Target, a lysozyme: MFKPIAILLLVVAGSFARQINNEGLKLIKSFEGFRANFYKDAVGIKTIGYGHACHANDCSHIHPPITEAQGSALLLKDLVSYENCVEKFVHLDDDKFAAMVSFVYNLGCGSLTQSTIGKYLRQHNYRGAAGQFHLWVHAGGKVLQGLVRRRNAERTLFCKSGGC

Starting binder, a nanobody of 122 residues: EVQVVESGGGLVQPGGSLRLSCAASGFPPHTLIYAYGWYRQAPGNQHERVAIIANKDRTNYPDSVKGRFTISRDNAKNTGYLQMNSLKSEDTAVYYCATAVQDSSFGAEYYWGQGTQVTVSS

The two are predicted to dock like this:
Amino acid sequence: MFKPIAILLLVVAGSFARQINNEGLKLIKSFEGFRANFYKDAVGIKTIGYGHACHANDCSHIHPPITEAQGSALLLKDLVSYENCVEKFVHLDDDKFAAMVSFVYNLGCGSLTQSTIGKYLRQHNYRGAAGQFHLWVHAGGKVLQGLVRRRNAERTLFCKSGGC
Amino acid sequence: EVQVVESGGGLVQPGGSLRLSCAASGFPPHTLIYAYGWYRQAPGNQHERVAIIANKDRTNYPDSVKGRFTISRDNAKNTGYLQMNSLKSEDTAVYYCATAVQDSSFGAEYYWGQGTQVTVSS
């Protein structure tokens, strides 16, 4: 006597995050740079790969020199919270999503959620949003050319699929 | 014109909690603050960094506070926070906030607050 077994497929909400496209990942890697060995960042935080910081769990499982592939894997993990931040705030095409993930990865999620660029994005005003990137170029009282270049590259990616 | 102002200090019993705030102002609009740091100094001692949060939410703590203190920040408000739990008498000190802005690949410019007293006593 065979009883039919109902297979209940449980989809765990939030277990599958949206990821940036390859062009976005390449952009972030180009500005973060790769280091195969541990180093101290500008404020003395032990760091490796594409800016992966050693937190309270430390990096005891990481054995330098690491490969670019290992650094990329760490970066992909570090990006998840920022990908979630952008997707929860506004749904964008893949190029705009990747540009905004790069933007908030550099500047923090508040740079999107509590800003004029975020307001424009929710209004579907992509030309207005694109016009905001160039403002985010200061560290302290100075314009940093590295930030200017990064904002320009992010704007270019943001506008790649049109609407600017 | 850059100002850094701490708040949230006070008197607390052992085992208690406090949340410190660090408000930064006077930077040009859209300024990247690279890091917030919390430092403390008890009488007769040198400054000890007890927490730092850098860009991309990278954090670091010394063993003396690891697991008890949590640093966070809100970049839209230019504000850093230190949640201090399970406080001990040894945590009694003046707590200072510093903001760091990167001025080169190898250094940072620091802006310091005036300090806020934390006293852990029965």

Residues are numbered sequentially along each chain, without an antibody numbering scheme. All structures and effects on binding described here were computed, and none was observed in an experiment.

The site had three main parts. Target residues D41 to I45 met binder residues Y34, A35, R49 and I52. Target L107 and the stretch from L135 to G141 met CDR1, the first of the nanobody's three binding loops, along with V101 of CDR3. CDR2 reached a mixed polar and aromatic surface that included target E32, A53, H55, Y82 and Y105. Each step mutated the best design so far and was compared with it.

## Step 1: A35T

The CDR1 mutation A35T reduced predicted binding. The alanine's methyl group had rested against target V43. Threonine adds a branch and a hydroxyl, which may have been hard to fit against that nonpolar side chain. The variant could not be placed reliably on the target, so crowding was only an inference, and the starting design was kept.

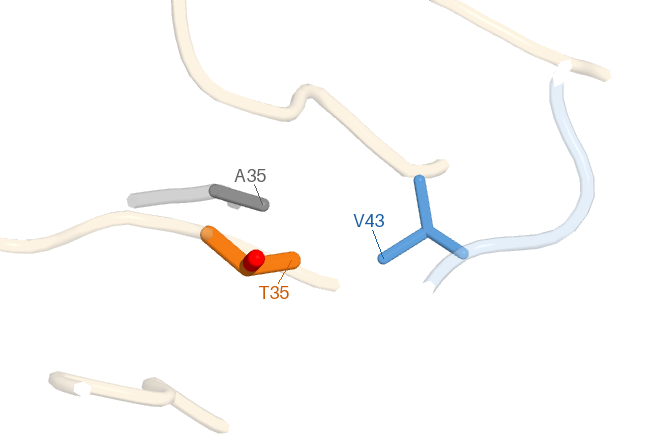
A35T beside target V43, with the old side chain in gray, the new one in orange and target residues in blue. Here and below, any dashes link polar atoms that lie close in one sampled model; only those that persist from model to model count as bonds in the text.

## Step 2: H30G and K56R

Together, H30G and K56R were computed to be unfavorable. Binder H30 had lain against target L135 and W136, while K56 had formed a salt bridge with target E32 and touched Y105. Glycine removes the ring and loosens the backbone, whereas arginine keeps the positive charge. H30G was thus the more drastic change, but without a trustworthy structure or a single mutant the two could not be separated. Neither was carried forward.

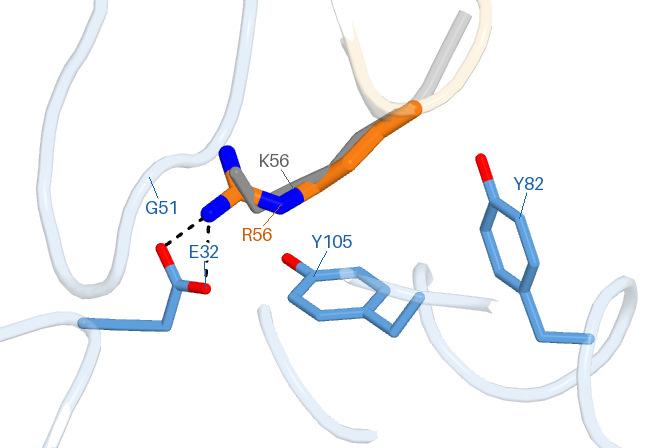
K56R with target E32, G51, Y82 and Y105.

## Step 3: N55S, D57W and G107I

Predicted binding was essentially unchanged by N55S, D57W and G107I. Binder positions 55 and 107 only grazed target N106 and A42, respectively, before and after. D57 had hydrogen-bonded to target Y82, which the tryptophan hardly reached despite its size.

Elsewhere, binder F106 and A108 gained contacts with target R35 and A42, while binder Y34 and K56 lost their packing against A42 and E32. Gains and losses may have cancelled, and the starting design stayed.

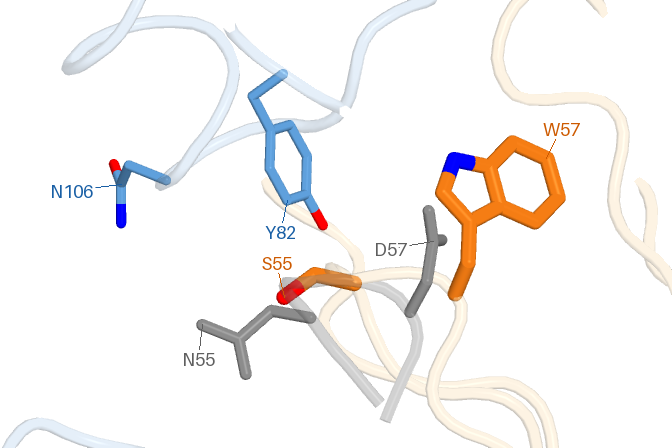
D57W and N55S with target Y82 and N106.

## Step 4: L32W, I52R and K56F

The modelled interface deteriorated with L32W, I52R and K56F, and the set was dropped. Binder L32 had sat against target L107 and L147, I52 against target V43 and I45, and K56 beside the acidic target E32.

No dependable arrangement emerged, but each mutation had a plausible cost. Tryptophan needed more room than leucine, arginine brought a charge to a hydrophobic patch, and phenylalanine could not form a salt bridge.

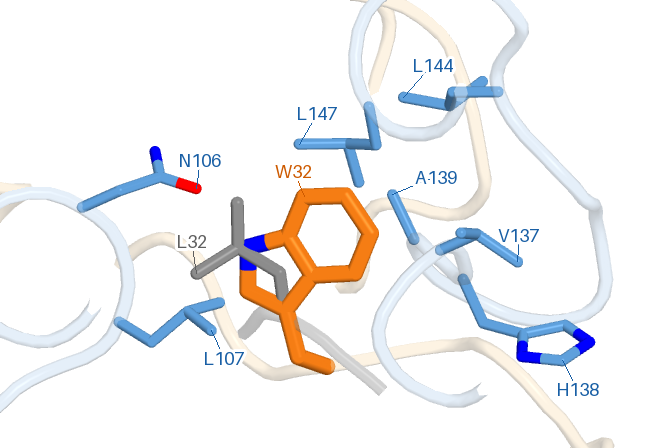
L32W laid onto the earlier design's pose, among target residues including L107, H138 and L147.

## Step 5: L32T, A100G and Y110W

The combination of L32T, A100G and Y110W was expected to reduce affinity. Threonine is shorter and more polar than leucine, so it probably covered target L107 and L147 less well. In CDR3, A100 and Y110 had only skimmed target V43, although residues with little direct contact can still support a loop's shape. The variant's position was too uncertain to test either idea, and it was set aside.

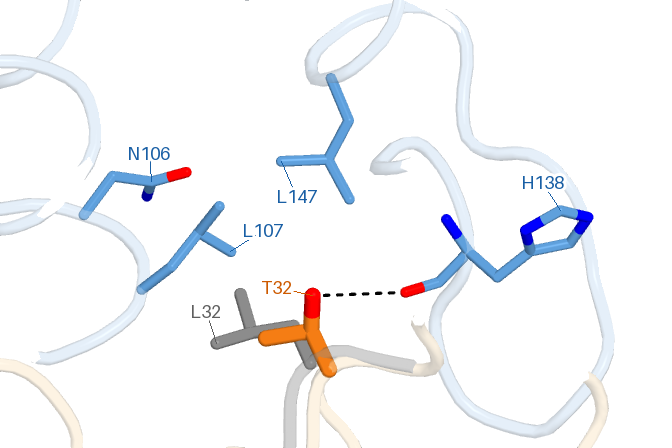
L32T with target N106, L107, H138 and L147.

## Step 6: T31I and N55H

T31I with N55H was predicted to diminish binding. Binder T31 had nestled against target H138 and A139, and N55 had lain just within reach of target N106. Both replacements were bulkier, and isoleucine also removed a hydroxyl beside the target's loop. Crowding was a possible cause, though no reliable complex was available to show it. The starting design remained the best so far.

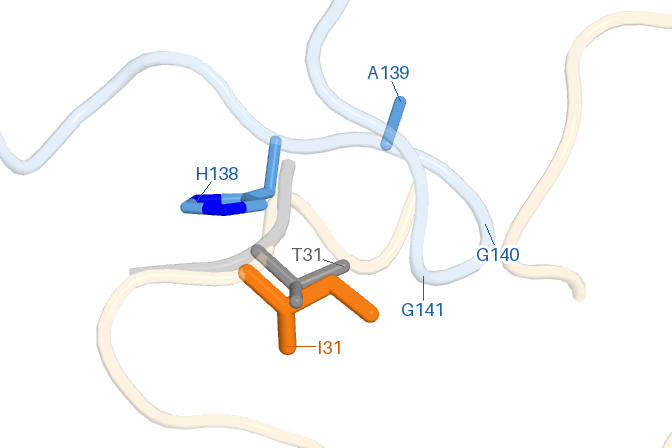
T31I beside target H138, A139, G140 and G141.

## Step 7: F27T, K56M and Q102W

Predicted binding fell with F27T, K56M and Q102W, so they were not retained. Binder F27 had covered target G140, and Q102 had touched target A42. Methionine roughly matches lysine's length but has no charge to offer target E32. The loss of an aromatic ring in CDR1 or the added bulk in CDR3 could equally have mattered, and the modelling did not settle on a placement.

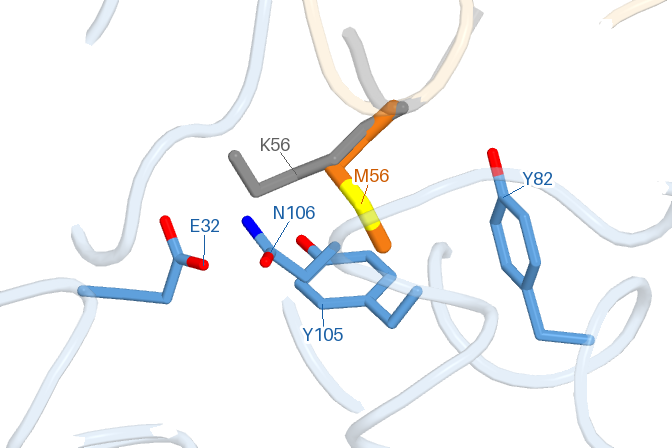
K56M laid onto the earlier design's pose, with target E32, Y82, Y105 and N106.

## Step 8: R58V

The single CDR2 mutation R58V improved predicted binding. Arginine had made a salt bridge with target D41, a hydrogen bond to T47 and a contact with A53. Valine gave up the polar interactions and fitted against target I45, A53 and H55.

Its neighbours adjusted too. Binder N55 gained a hydrogen bond to the backbone of target N106, binder T59 formed a backbone-to-backbone bond with target A56, and binder K56 traded packing on target E32 for Y82. Binder L32 and Y34 lost contact with target L147 and A42, respectively.

A salt bridge has to repay the cost of stripping water from its charges and immobilizing a long side chain. Here a compact nonpolar residue apparently offered the better balance, perhaps by letting CDR2 settle closer. This variant became the best design so far.

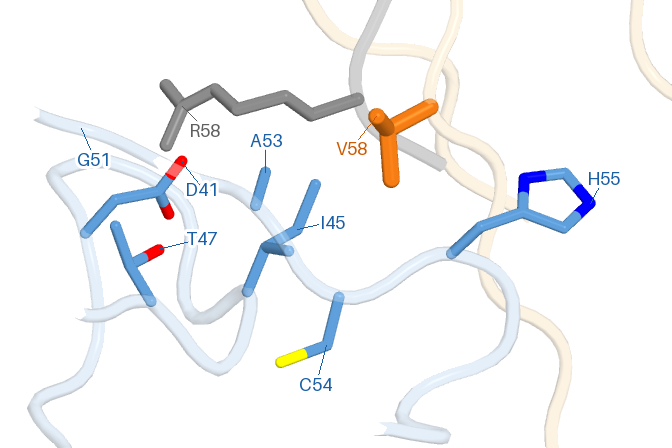
R58V among target residues including D41, I45, T47, A53 and H55.

## Step 9: T31Y and V58I

Adding T31Y and V58I was computed to be unfavorable. Isoleucine touched the same target residues as valine. Tyrosine kept the contact with target H138 and hydrogen-bonded to the backbone of G141, but no longer lay against A139 and G140.

The binder also shifted. Its F27 and P28 lost their hold on that target loop, while its L32 reached target S111 and W136 and its E109 reached G140. The large ring may have displaced CDR1, although a contribution from V58I could not be excluded. Both mutations were discarded.

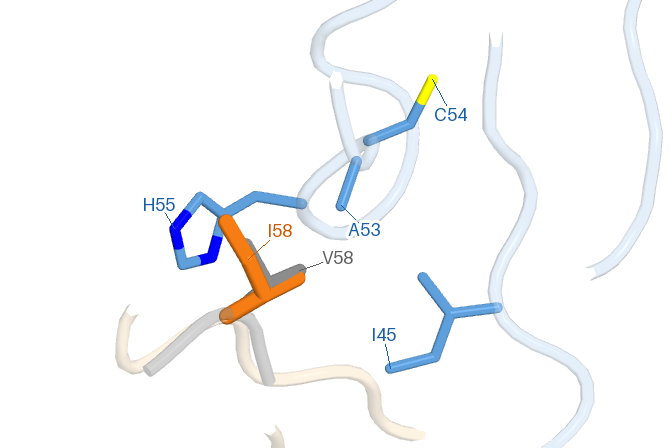
V58I with target I45, A53, C54 and H55.

## Step 10: G107N, A108L and Y111D

With G107N, A108L and Y111D, all in CDR3, the modelled interface deteriorated sharply. The small binder residues G107 and A108 had been next to target A42, and Y111 had rested on target G140. Leucine may have overfilled a tight space, and aspartate replaced a broad ring with a short, charged group. No credible binding geometry was obtained to distinguish these causes, and the R58V design stood.

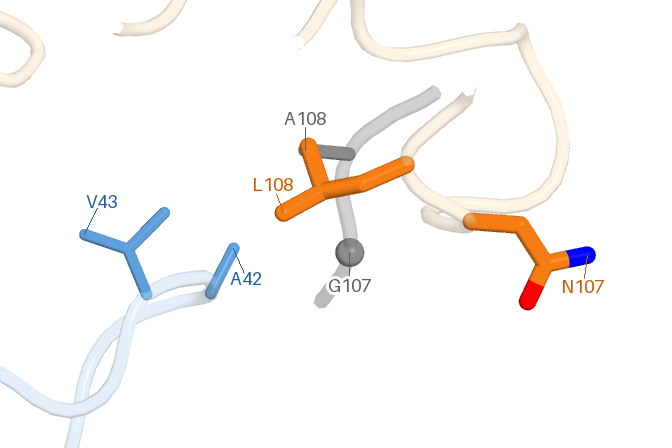
A108L and G107N beside target A42 and V43.

## Step 11: T31S and K56R

T31S and K56R were together expected to enhance affinity, and both were carried forward. Serine stayed against target H138 and exchanged threonine's packing on A139 and G140 for a hydrogen bond to the G140 backbone. Arginine kept lysine's contacts with target Y82 and Y105, and added a salt bridge with E32 and a hydrogen bond to the Y105 backbone. Its broad charged tip can serve several partners at once, which may have offset the nearby positive charge of target R150.

Binder L32 regained target L147 and binder E109 paired with target K142, while binder N55 and N60 lost hydrogen bonds to the target backbone. K56R had also appeared in step 2, which cast suspicion on H30G there, though the two backgrounds differed.

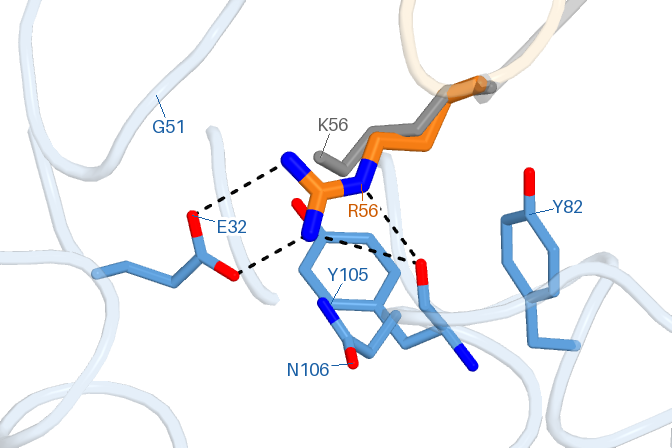
K56R with target E32, G51, Y82, Y105 and N106.

## Step 12: H30R, R56S and Y110L

Predicted binding was greatly reduced by H30R, R56S and Y110L, and none was kept. Serine was presumably too short to replace arginine's network with target E32, Y82 and Y105. H30R put a flexible, charged chain where a compact ring had met target L135 and W136, while binder Y110 had made only glancing contact with target A42 and V43. The first two mutations were the likelier causes, but the variant's placement remained unresolved.

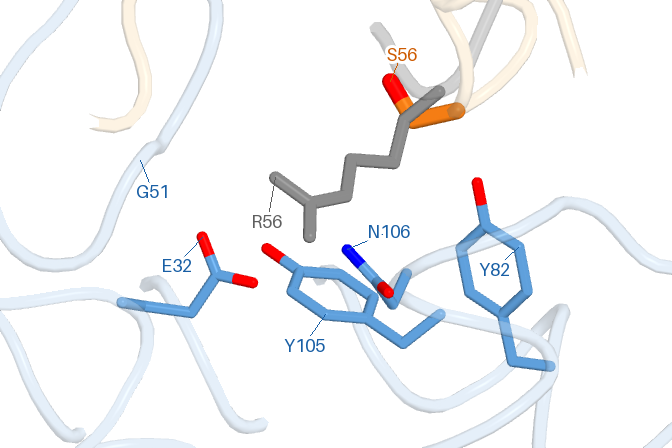
R56S with target E32, G51, Y82, Y105 and N106.

## Step 13: D103L, S105K and G107E

The CDR3 mutations D103L, S105K and G107E were predicted to boost binding substantially. Neither D103 nor S105 had made lasting contact with the target. The new K105 lay along target Y39, hydrogen-bonded to the backbone of E32 and joined its own backbone to that of A42. Lysine suits such a site because its hydrocarbon stem can cover a ring while its amine reaches a carbonyl.

Binder L103 only brushed target A139, K142 and L144, and E107 remained marginal at A42. Binder N55 and N60 recovered their bonds to the backbones of target N106 and C54. In exchange, binder L32 lost its backbone bond with target H138 and its contact with L147, and binder Y34 stopped packing against D41.

K105 offered the clearest explanation, but it was never tested alone. All three mutations entered the best design so far.

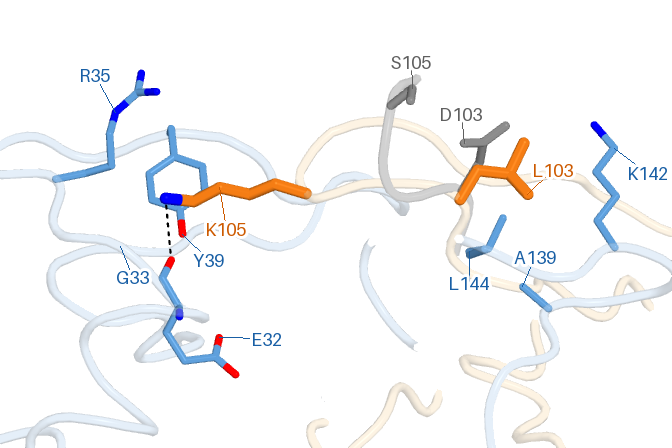
S105K and D103L, with the old binder laid onto the new pose, near target residues including E32, Y39, A139, K142 and L144.

## Step 14: H30F and V58M

H30F with V58M was computed to be strongly unfavorable. Phenylalanine met target L135 and W136 as histidine had. Methionine retained target A53 and H55 but lost I45, which binder A54 now touched. Binder S31 came away from target H138, and binder N60 lost its bond to target C54.

A longer, unbranched chain at 58 may have unsettled CDR2, or the larger ring at 30 may have moved CDR1. These modest changes did not fully explain so large an effect. The pair was dropped.

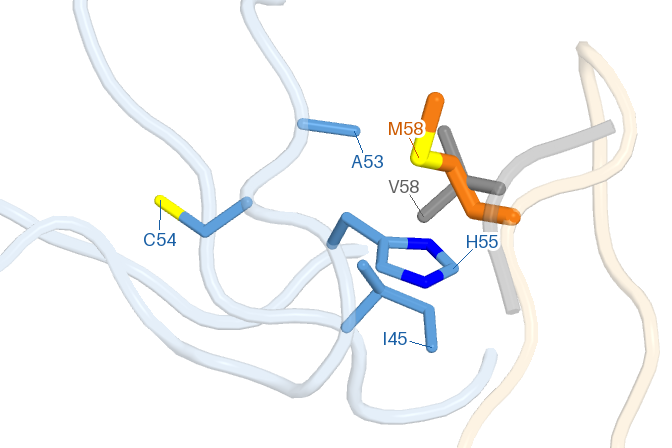
V58M with target I45, A53, C54 and H55.

## Step 15: E109P

On its own, E109P was expected to reduce affinity markedly. This CDR3 glutamate had made only slight contact with target K142, and proline made no consistent contact. Binder S31 lost target H138, although binder N60 gained interactions with target A56 and N57, and binder A76 with target Q114.

The contacts accounted poorly for the size of the loss. Proline restricts the backbone and lacks an amide hydrogen, so it may have distorted CDR3, besides removing a negative charge near target K142. E109 was retained.

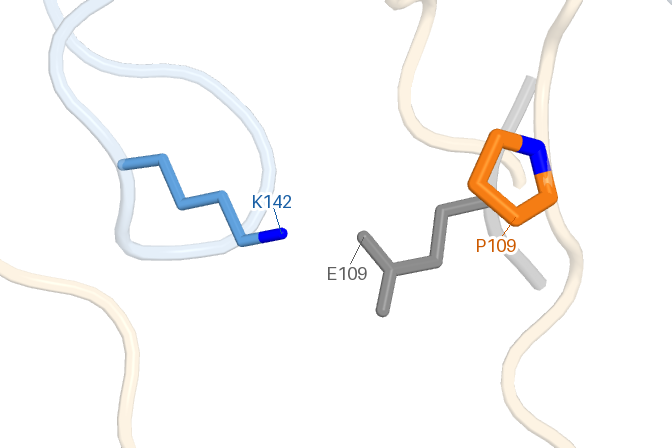
E109P with target K142.

## Step 16: L32F, N60Q and Q102L

L32F, N60Q and Q102L lowered predicted binding and were not adopted. Binder F32 still touched target L107, and position 102 remained peripheral. Q60 kept the bond to the target C54 backbone and the contact with N57, and also reached I45 and A56. However, binder S31 lost target H138 and binder N55 lost its bond to target N106. Extra contact at one position seemingly failed to make up for disturbances elsewhere.

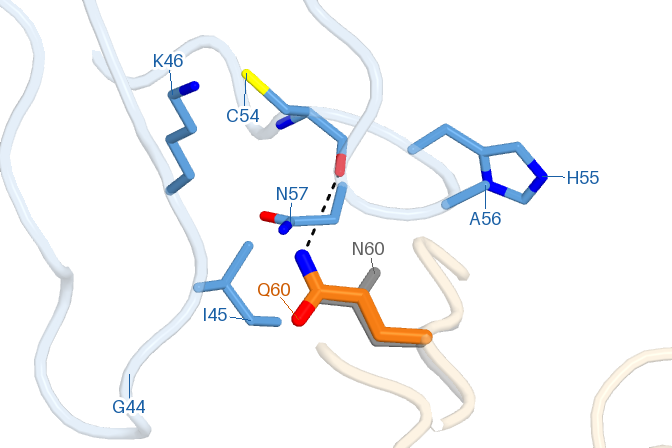
N60Q among target residues including I45, C54, A56 and N57.

## The best design and what the target wants

The best design overall came from step 13 and carried T31S, K56R, R58V, D103L, S105K and G107E. Its predicted binding was far better than that of the start, and its interface was modelled with confidence.

Its sequence: EVQVVESGGGLVQPGGSLRLSCAASGFPPHSLIYAYGWYRQAPGNQHERVAIIANRDVTNYPDSVKGRFTISRDNAKNTGYLQMNSLKSEDTAVYYCATAVQLSKFEAEYYWGQGTQVTVSS

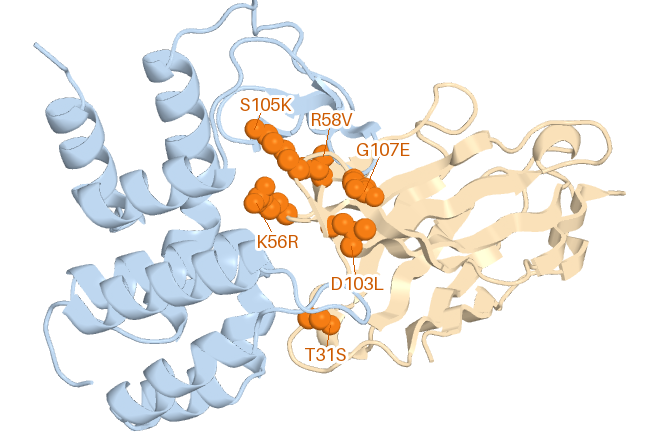
The whole final complex, with the target in pale blue, the binder in pale orange and side chains that differ from the start as orange spheres.

In CDR2, the predictions favored a compact nonpolar valine at 58 against target I45, A53 and H55, and a long, positive side chain at 56, with arginine spanning target E32, Y82 and Y105. Binder N55, T59 and N60 added hydrogen bonds to the target backbone. In CDR1, they favored histidine at 30 against target L135 and W136, a small hydroxyl-bearing residue at 31 beside H138, and leucine at 32 against L107. Binder Y34, A35 and I52 enclosed target V43. The favored CDR3 had lysine at 105 and F106 against target Y39, and a small A108 against A42, with L103 and E107 at the margins.

The clearest things to avoid, because they were tested alone, were threonine at binder position 35, arginine at 58 and proline at 109. With less certainty, the predictions for combined mutations also argued against replacing H30 or L32, adding bulk at 31 or 108, going larger than valine at 58, and removing the positive charge at 56.